User: The target is the lactose-specific phosphotransferase enzyme IIA component from Mycoplasmatota: MENKIEQHCFEIISFSGGAKALFLEAVDLAMEFKFEEAAAKIKEGKDILKQGHQAHAELLTMDVNGEMPHMPLLLVHAEDQFMSSEDALTLANKTLKLMKVISEKLK

The starting design is an 81-residue minibinder: GKPYAEYTDEEKREFLVEVLRSSPAIRRALIDLDPDAAREAAREIAERDFSPDEKLIFAAALGDFSPREREELAERVERAQ

The two are predicted to dock like this:
Amino acid sequence: MENKIEQHCFEIISFSGGAKALFLEAVDLAMEFKFEEAAAKIKEGKDILKQGHQAHAELLTMDVNGEMPHMPLLLVHAEDQFMSSEDALTLANKTLKLMKVISEKLK
Amino acid sequence: GKPYAEYTDEEKREFLVEVLRSSPAIRRALIDLDPDAAREAAREIAERDFSPDEKLIFAAALGDFSPREREELAERVERAQ
Repeated sequence: MENKIEQHCFEIISFSGGAKALFLEAVDLAMEFKFEEAAAKIKEGKDILKQGHQAHAELLTMDVNGEMPHMPLLLVHAEDQFMSSEDALTLANKTLKLMKVISEKLK
Repeated sequence: GKPYAEYTDEEKREFLVEVLRSSPAIRRALIDLDPDAAREAAREIAERDFSPDEKLIFAAALGDFSPREREELAERVERAQ
């Protein structure tokens, strides 16, 4: 049981970390005016983050079923990492939008 | 084994290199960002006899390594073979 909780925590961390890396790469691409490449990285990261959502839903189900007797620090870290990846997605989208506006004004 | 706070960055990398030489799933998840490997890696990390402090090394790497840090880790794994 505890190993299963840890397994889901590491799944969340891995999917979220991988997605975050892609979102940060998209920010770099957007800053270089490579808009199609940036959008592709965002889409790839979002597809990976969906798997993090699945692992998170599994933990919520275990908690509701009384299979999570306490909240380990690893779980708190996994939640923080998941939210950090969601924030990185938001910033990547905003950066892409900003750089498109800048590109139009430079014409 | 020792407390996580007592690991230097170099000691963390040495630990990761040793594990990555012996675990294709963890290597693909961490270095290649391969989502198909991520579930297998997570299971292996949870089930193997890693200390809680060693598990924190994995958590930090999986969550926070930059693309450059992943490349540097990959290079270290190659040099160690």

Where do they meet?

Model: On a helical face of the target. Binder helix 3 lies against target Glu6, Gln7, Phe10, Glu11 and Phe15, while helix 4 reaches Glu6, Phe10, Ser14 and Gln81. A binder loop rests on target Gly18. All structures and binding changes here are computed by a model, not measured.

User: With that as the working design, does P52D raise, lower or preserve binding?

Model: It lowers predicted binding, so Pro52 stays. This helix 4 proline has no steady contact with the target, whereas aspartate puts a negative charge near target Glu6. Repulsion is a plausible cause.

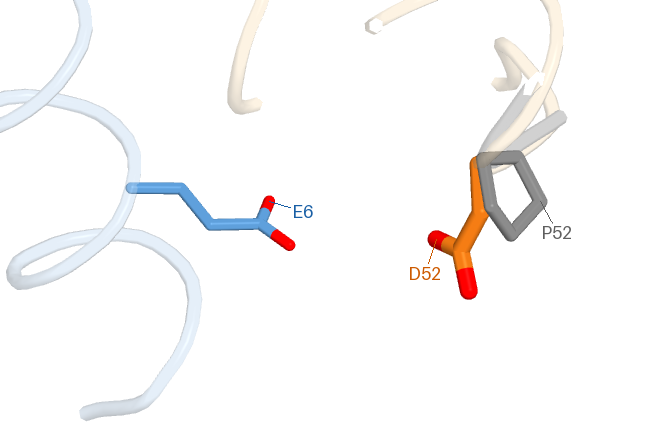
P52D beside target Glu6, with the old side chain gray, the new one orange and target residues blue. These views use one predicted model apiece and draw its polar contacts as dashes; the text counts only contacts that most of the models share.

User: If R39M were the only difference from the working design, would binding remain the same?

Model: No, it would be expected to decrease, and Arg39 is kept. From helix 3, arginine forms a salt bridge with target Glu11, hydrogen-bonds to Gln54 and lies against Phe15. Methionine retains only the Phe15 contact. Binder Pro67 now touches target Glu25, but that apparently cannot replace the polar interactions.

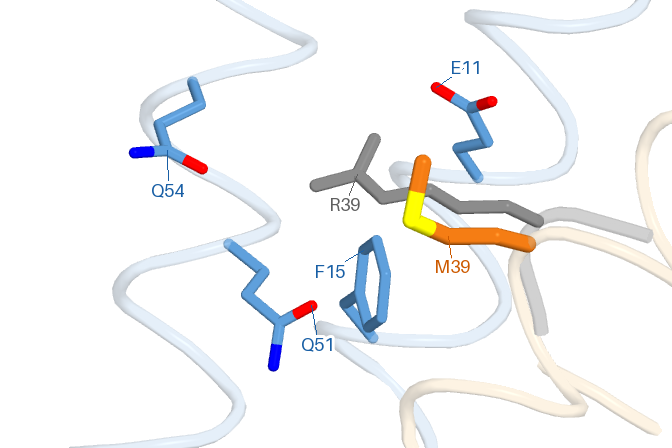
R39M with target Glu11, Phe15, Gln51 and Gln54.

User: Does L33N weaken the interaction?

Model: No, the modelled interaction tightens, and this mutant becomes the working design. Leu33, in the loop, simply rests on target Gly18. Asparagine keeps that contact and adds a hydrogen bond to the glycine's backbone. Having no side chain, glycine leaves its backbone accessible, which probably suits a small polar partner.

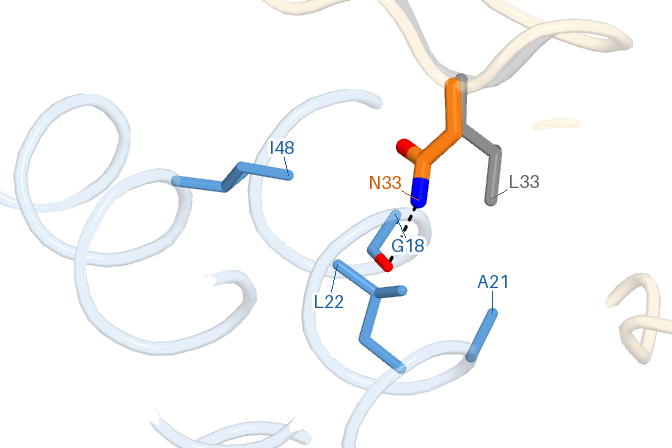
L33N with target Gly18, Ala21, Leu22 and Ile48.

User: Does P35I raise, lower or preserve binding?

Model: It is predicted to lower it, so the mutation is dropped. Both proline and isoleucine sit against target Phe15 and Ile48 from helix 3. The difference appears at binder Arg39, which gains a hydrogen bond to target Gln51 but loses its packing and salt bridge with Glu11. The cost may therefore be indirect.

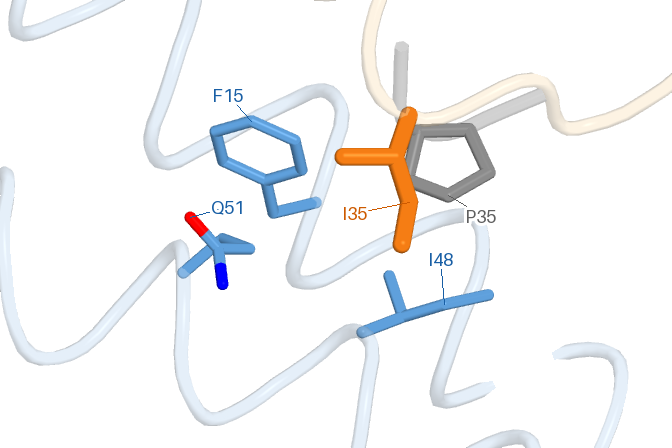
P35I with target Phe15, Ile48 and Gln51.

User: With K55E as the only change, would binding remain the same?

Model: Yes, it would stay about the same in the prediction, and the working design keeps Lys55. This helix 4 lysine pairs with target Glu6 and leans on Phe10. Glutamate trades the salt bridge for a like charge near Glu6, yet still reaches Phe10. That suggests the packing matters more here than the charge.

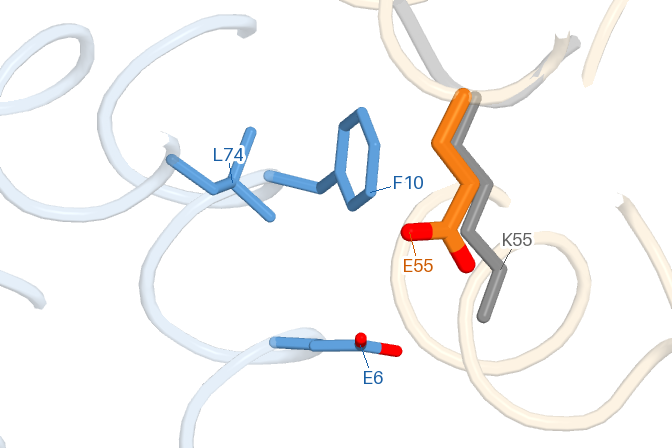
K55E with target Glu6, Phe10 and Leu74.

User: Does A38S weaken the interaction?

Model: No, it is predicted to tighten, and Ser38 is carried forward. Alanine in helix 3 contacts target Phe15. Serine preserves that contact while its hydroxyl hydrogen-bonds to target Ser14. The gain likely comes from satisfying a nearby polar group with very little added bulk.

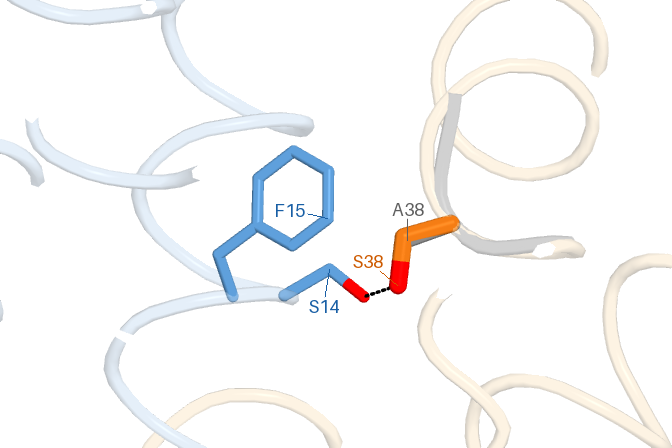
A38S with target Ser14 and Phe15.

User: Together, do E11D, E47S and A59Q raise, lower or preserve binding?

Model: They lower computed binding, and none is kept. The binder's own residue 11, in helix 1, makes no lasting contact as either acid. In helix 3, Ser47 grazes target Asn3, where Glu47 has no steady partner. In helix 4, Ala59 only brushes target Phe10, Ile13 and His77, while glutamine presses against Ile13, Leu74 and His77. This mutant alone cannot show which mutation is responsible.

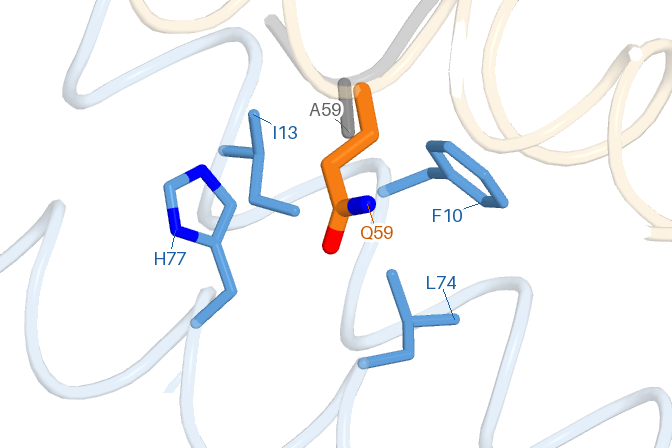
A59Q in the triple mutant, with target Phe10, Ile13, Leu74 and His77.

User: If A59Q were the only difference, would binding remain the same?

Model: No, predicted binding would decrease, so Ala59 stays. Glutamine replaces alanine's light touches with packing against target Phe10, Leu74 and His77. More contact need not help: a polar amide may be poorly accommodated in this largely nonpolar patch. A59Q could thus account for the triple mutant's loss, though that does not clear the other two mutations.

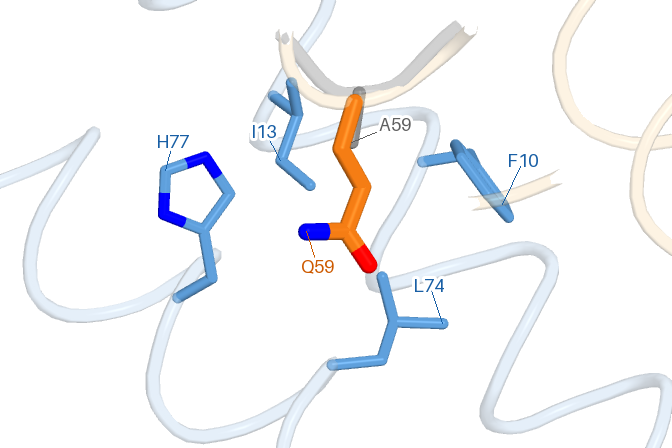
A59Q alone, with target Phe10, Ile13, Leu74 and His77.

User: Does combining R43E, L56M and P67R weaken the interaction?

Model: No, the computed interaction tightens, and all three enter the working design. Position 43 in helix 3 lies against target Gln7 either way, and position 56 in helix 4 has no steady contact before or after. In helix 5, Pro67 rests on target Ala21, whereas arginine reaches Glu25, packing against it and forming a salt bridge. That charge pair is an appealing explanation, but this mutant does not isolate it.

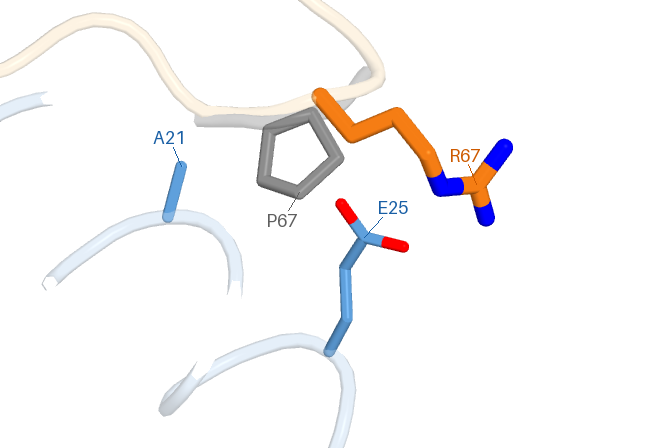
P67R with target Ala21 and Glu25.

User: What do R39Y, K55Y and R67H together do to binding?

Model: They lower it sharply in the prediction, and the working design stands. Arg39 by now forms salt bridges with target Glu11 and Glu58, Lys55 with Glu6, and Arg67 with Glu25. Replacing these flexible cations with mostly uncharged rings could cost both charge pairing and fit. The mutant cannot be placed reliably on the target, however, so its contacts are unknown.

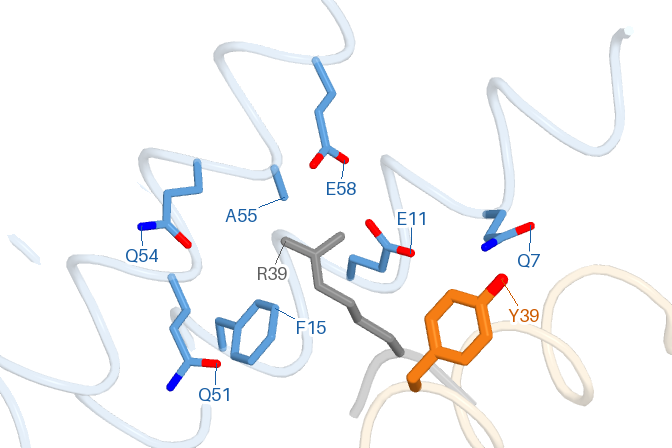
R39Y laid onto the earlier design's pose, with target Gln7, Glu11, Phe15, Gln51, Gln54, Ala55 and Glu58.

User: Would binding remain the same with only L62Q?

Model: No, it would be expected to fall steeply, so Leu62 stays. Both side chains sit against target Ser14 from helix 4, and the contacts do not explain the loss. One possibility is that this position is too sheltered for an amide that needs water or hydrogen-bond partners.

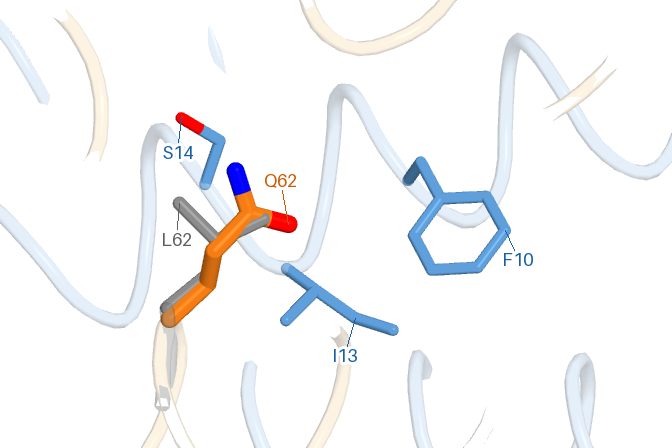
L62Q with target Phe10, Ile13 and Ser14.

User: Does E47Q weaken the interaction?

Model: No, the modelled interaction is essentially unaffected, and Glu47 remains. Either residue just skims target Asn3 from helix 3. With so little contact, removing the charge seems to matter little.

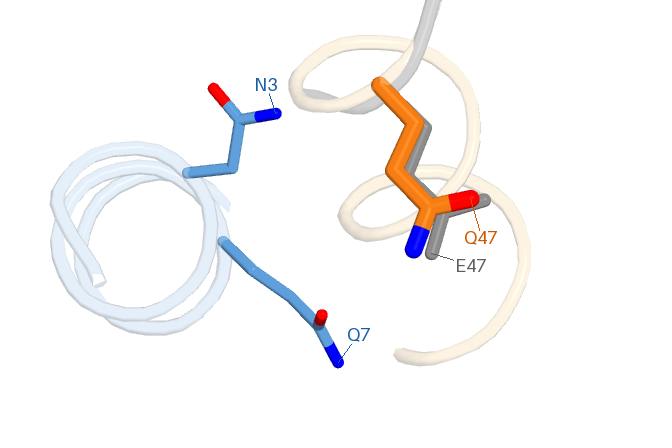
E47Q with target Asn3 and Gln7.

User: Do R39N, E43L and D64S together raise, lower or preserve binding?

Model: They greatly lower predicted binding, and none is adopted. Asn39 still touches target Phe15 and hydrogen-bonds to Glu11, but arginine's salt bridges to Glu11 and Glu58 are gone. Leu43 contacts target Gln7, as glutamate does. In helix 4, Asp64's salt bridge with target Lys20 gives way to a faint contact between serine and Gln81. The lost charge pairs are the likely cause, though their shares cannot be separated.

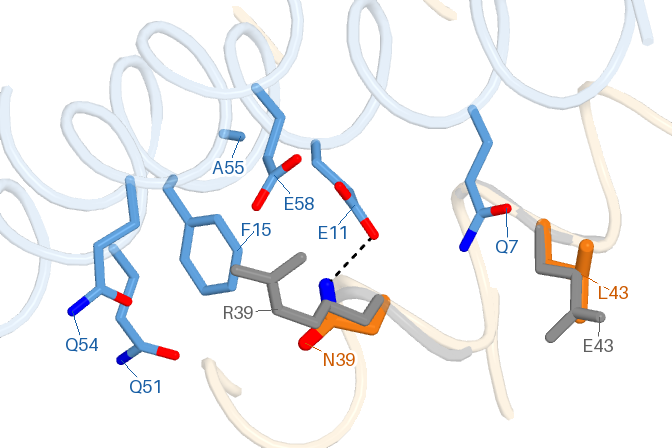
R39N and E43L with target Gln7, Glu11, Phe15, Gln51, Gln54, Ala55 and Glu58.

User: If P35V, A42F and I45L were the only differences, would binding remain the same?

Model: No, computed binding would drop a long way, and the mutant is set aside. All three positions are in helix 3: Pro35 meets target Phe15 and Ile48, Ala42 nestles among Gln7, Phe10 and Glu11, and Ile45 lies on Phe10. The mutant has no dependable bound structure. A phenyl ring may not fit where alanine's methyl group does, but the other mutations could contribute.

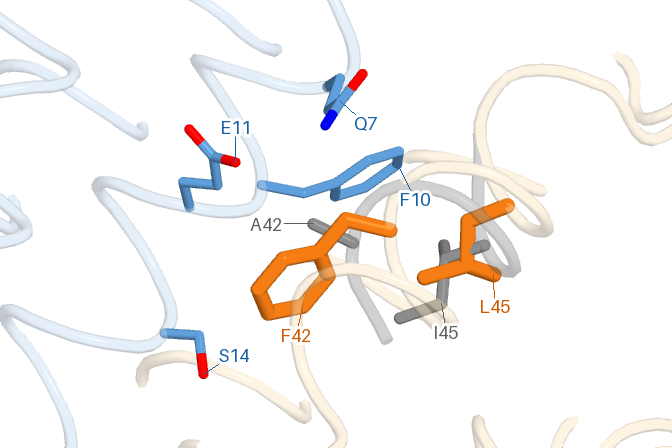
A42F and I45L with target Gln7, Phe10, Glu11 and Ser14.

User: Does E43R weaken the interaction?

Model: No, it is predicted to be essentially unchanged, so Glu43 stays. Both residues lie against target Gln7 despite their opposite charges. Because this undoes R43E, it suggests that the earlier gain owes more to P67R, L56M or both.

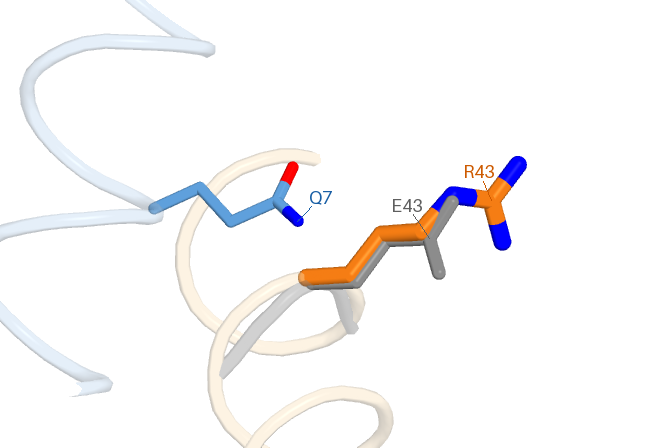
E43R with target Gln7.

User: Does K55V raise, lower or preserve binding?

Model: It lowers modelled binding severely, and Lys55 is retained. Lysine contacts target Glu6 and Phe10, while the valine mutant's placement is too uncertain to read. Losing the salt bridge is unlikely to be the whole reason, since glutamate is tolerated here in an earlier working design. Short, beta-branched valine may fail to reach Phe10 or may unsettle helix 4.

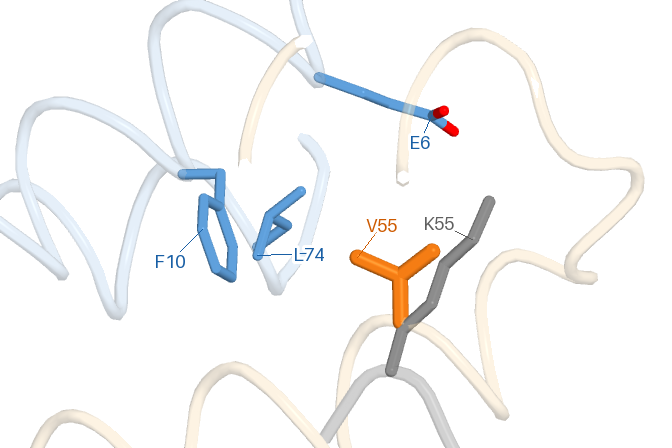
K55V with target Glu6, Phe10 and Leu74.

User: With N33H, A42Q and R67Y, would binding remain the same?

Model: No, a large decrease is predicted, and the working design is unchanged. The mutations replace the asparagine bonded to target Gly18, the alanine tucked against Gln7, Phe10 and Glu11, and the arginine paired with Glu25. No trustworthy arrangement emerges to show new contacts. Both mutants that enlarge Ala42 fare badly, which fits crowding, but neither tests it alone.

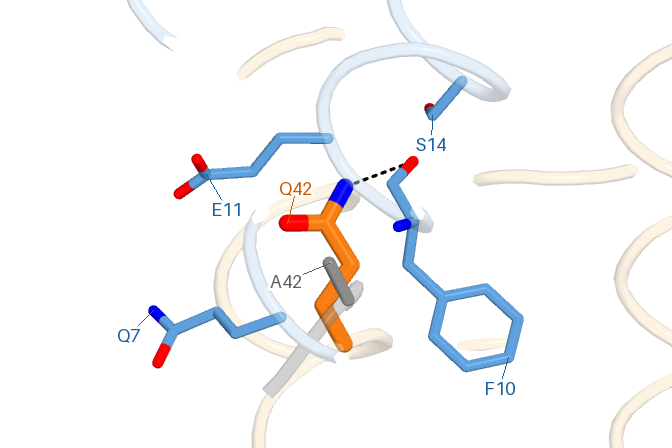
A42Q with target Gln7, Phe10, Glu11 and Ser14.

User: Does R70L weaken the interaction?

Model: Yes, it weakens the computed interaction, so Arg70 stays. From helix 5, arginine lightly brushes target Gly17, Gly18 and Ala21, and leucine makes no steady contact. Such faint contacts hardly explain the loss, although arginine's reach or charge may play a part.

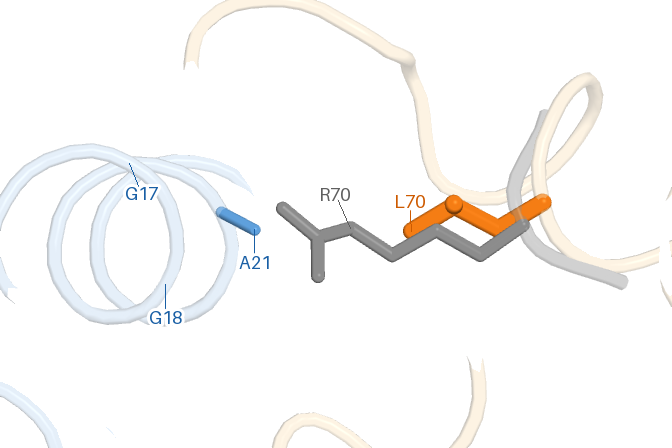
R70L with target Gly17, Gly18 and Ala21.

User: Do N33G, P35H and F50Y together raise, lower or preserve binding?

Model: They are predicted to lower it, and none is kept. Gly33 loses asparagine's hydrogen bond and packing with target Gly18. His35 keeps proline's contact with target Ile48 but not with Phe15. Loop position 50 has no steady contact as either residue. The losses at 33 and 35 are plausible causes, though neither is isolated.

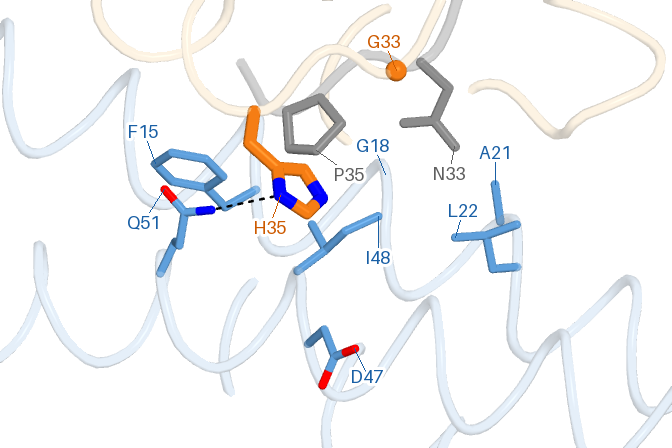
P35H and N33G with target Phe15, Gly18, Ala21, Leu22, Asp47, Ile48 and Gln51.

User: Which design is best overall?

Model: The working design carrying L33N, A38S, R43E, L56M and P67R, which is predicted to bind far better than the start and has a confidently modelled interface.

Its sequence is: GKPYAEYTDEEKREFLVEVLRSSPAIRRALIDNDPDASREAAEEIAERDFSPDEKMIFAAALGDFSRREREELAERVERAQ

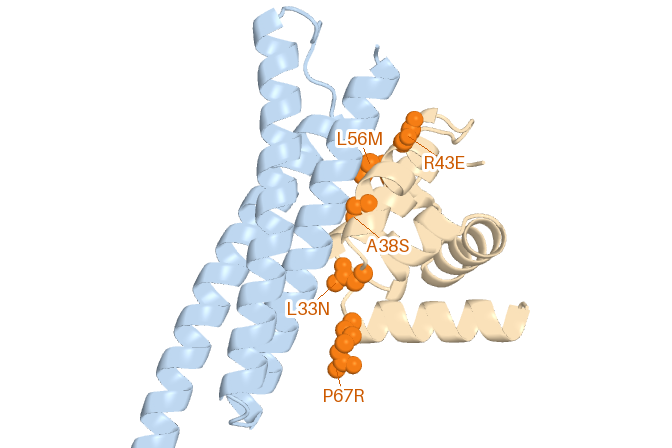
The whole final complex, with the target pale blue, the binder pale orange and side chains that differ from the start as orange spheres.

User: What does this target want from a binder?

Model: The predictions favor close packing along target Phe10, Ser14 and Phe15, supplied by binder Pro35, Ala42, Ile45 and a nonpolar Leu62, with Ala46 against target Glu6 and Gln7. Position 55 appears to need a long, flexible side chain more than a particular charge. Small polar residues help where a partner is within reach: Asn33 for the backbone of target Gly18, and Ser38 for target Ser14.

Around that center, they favor complementary charges. Arg39, facing target Glu11 and Glu58, has the best support. Arg67 opposite target Glu25 and Asp64 opposite target Lys20 fit the pattern, though they change only alongside other mutations. Arg70 is preferred to leucine, while position 43 accepts glutamate or arginine, and position 47 glutamate or glutamine.

The predictions argue against aspartate at binder position 52, glutamine at 59 or 62, valine at 55, isoleucine at 35, removing the charge at 39 and, less certainly, adding bulk at 42.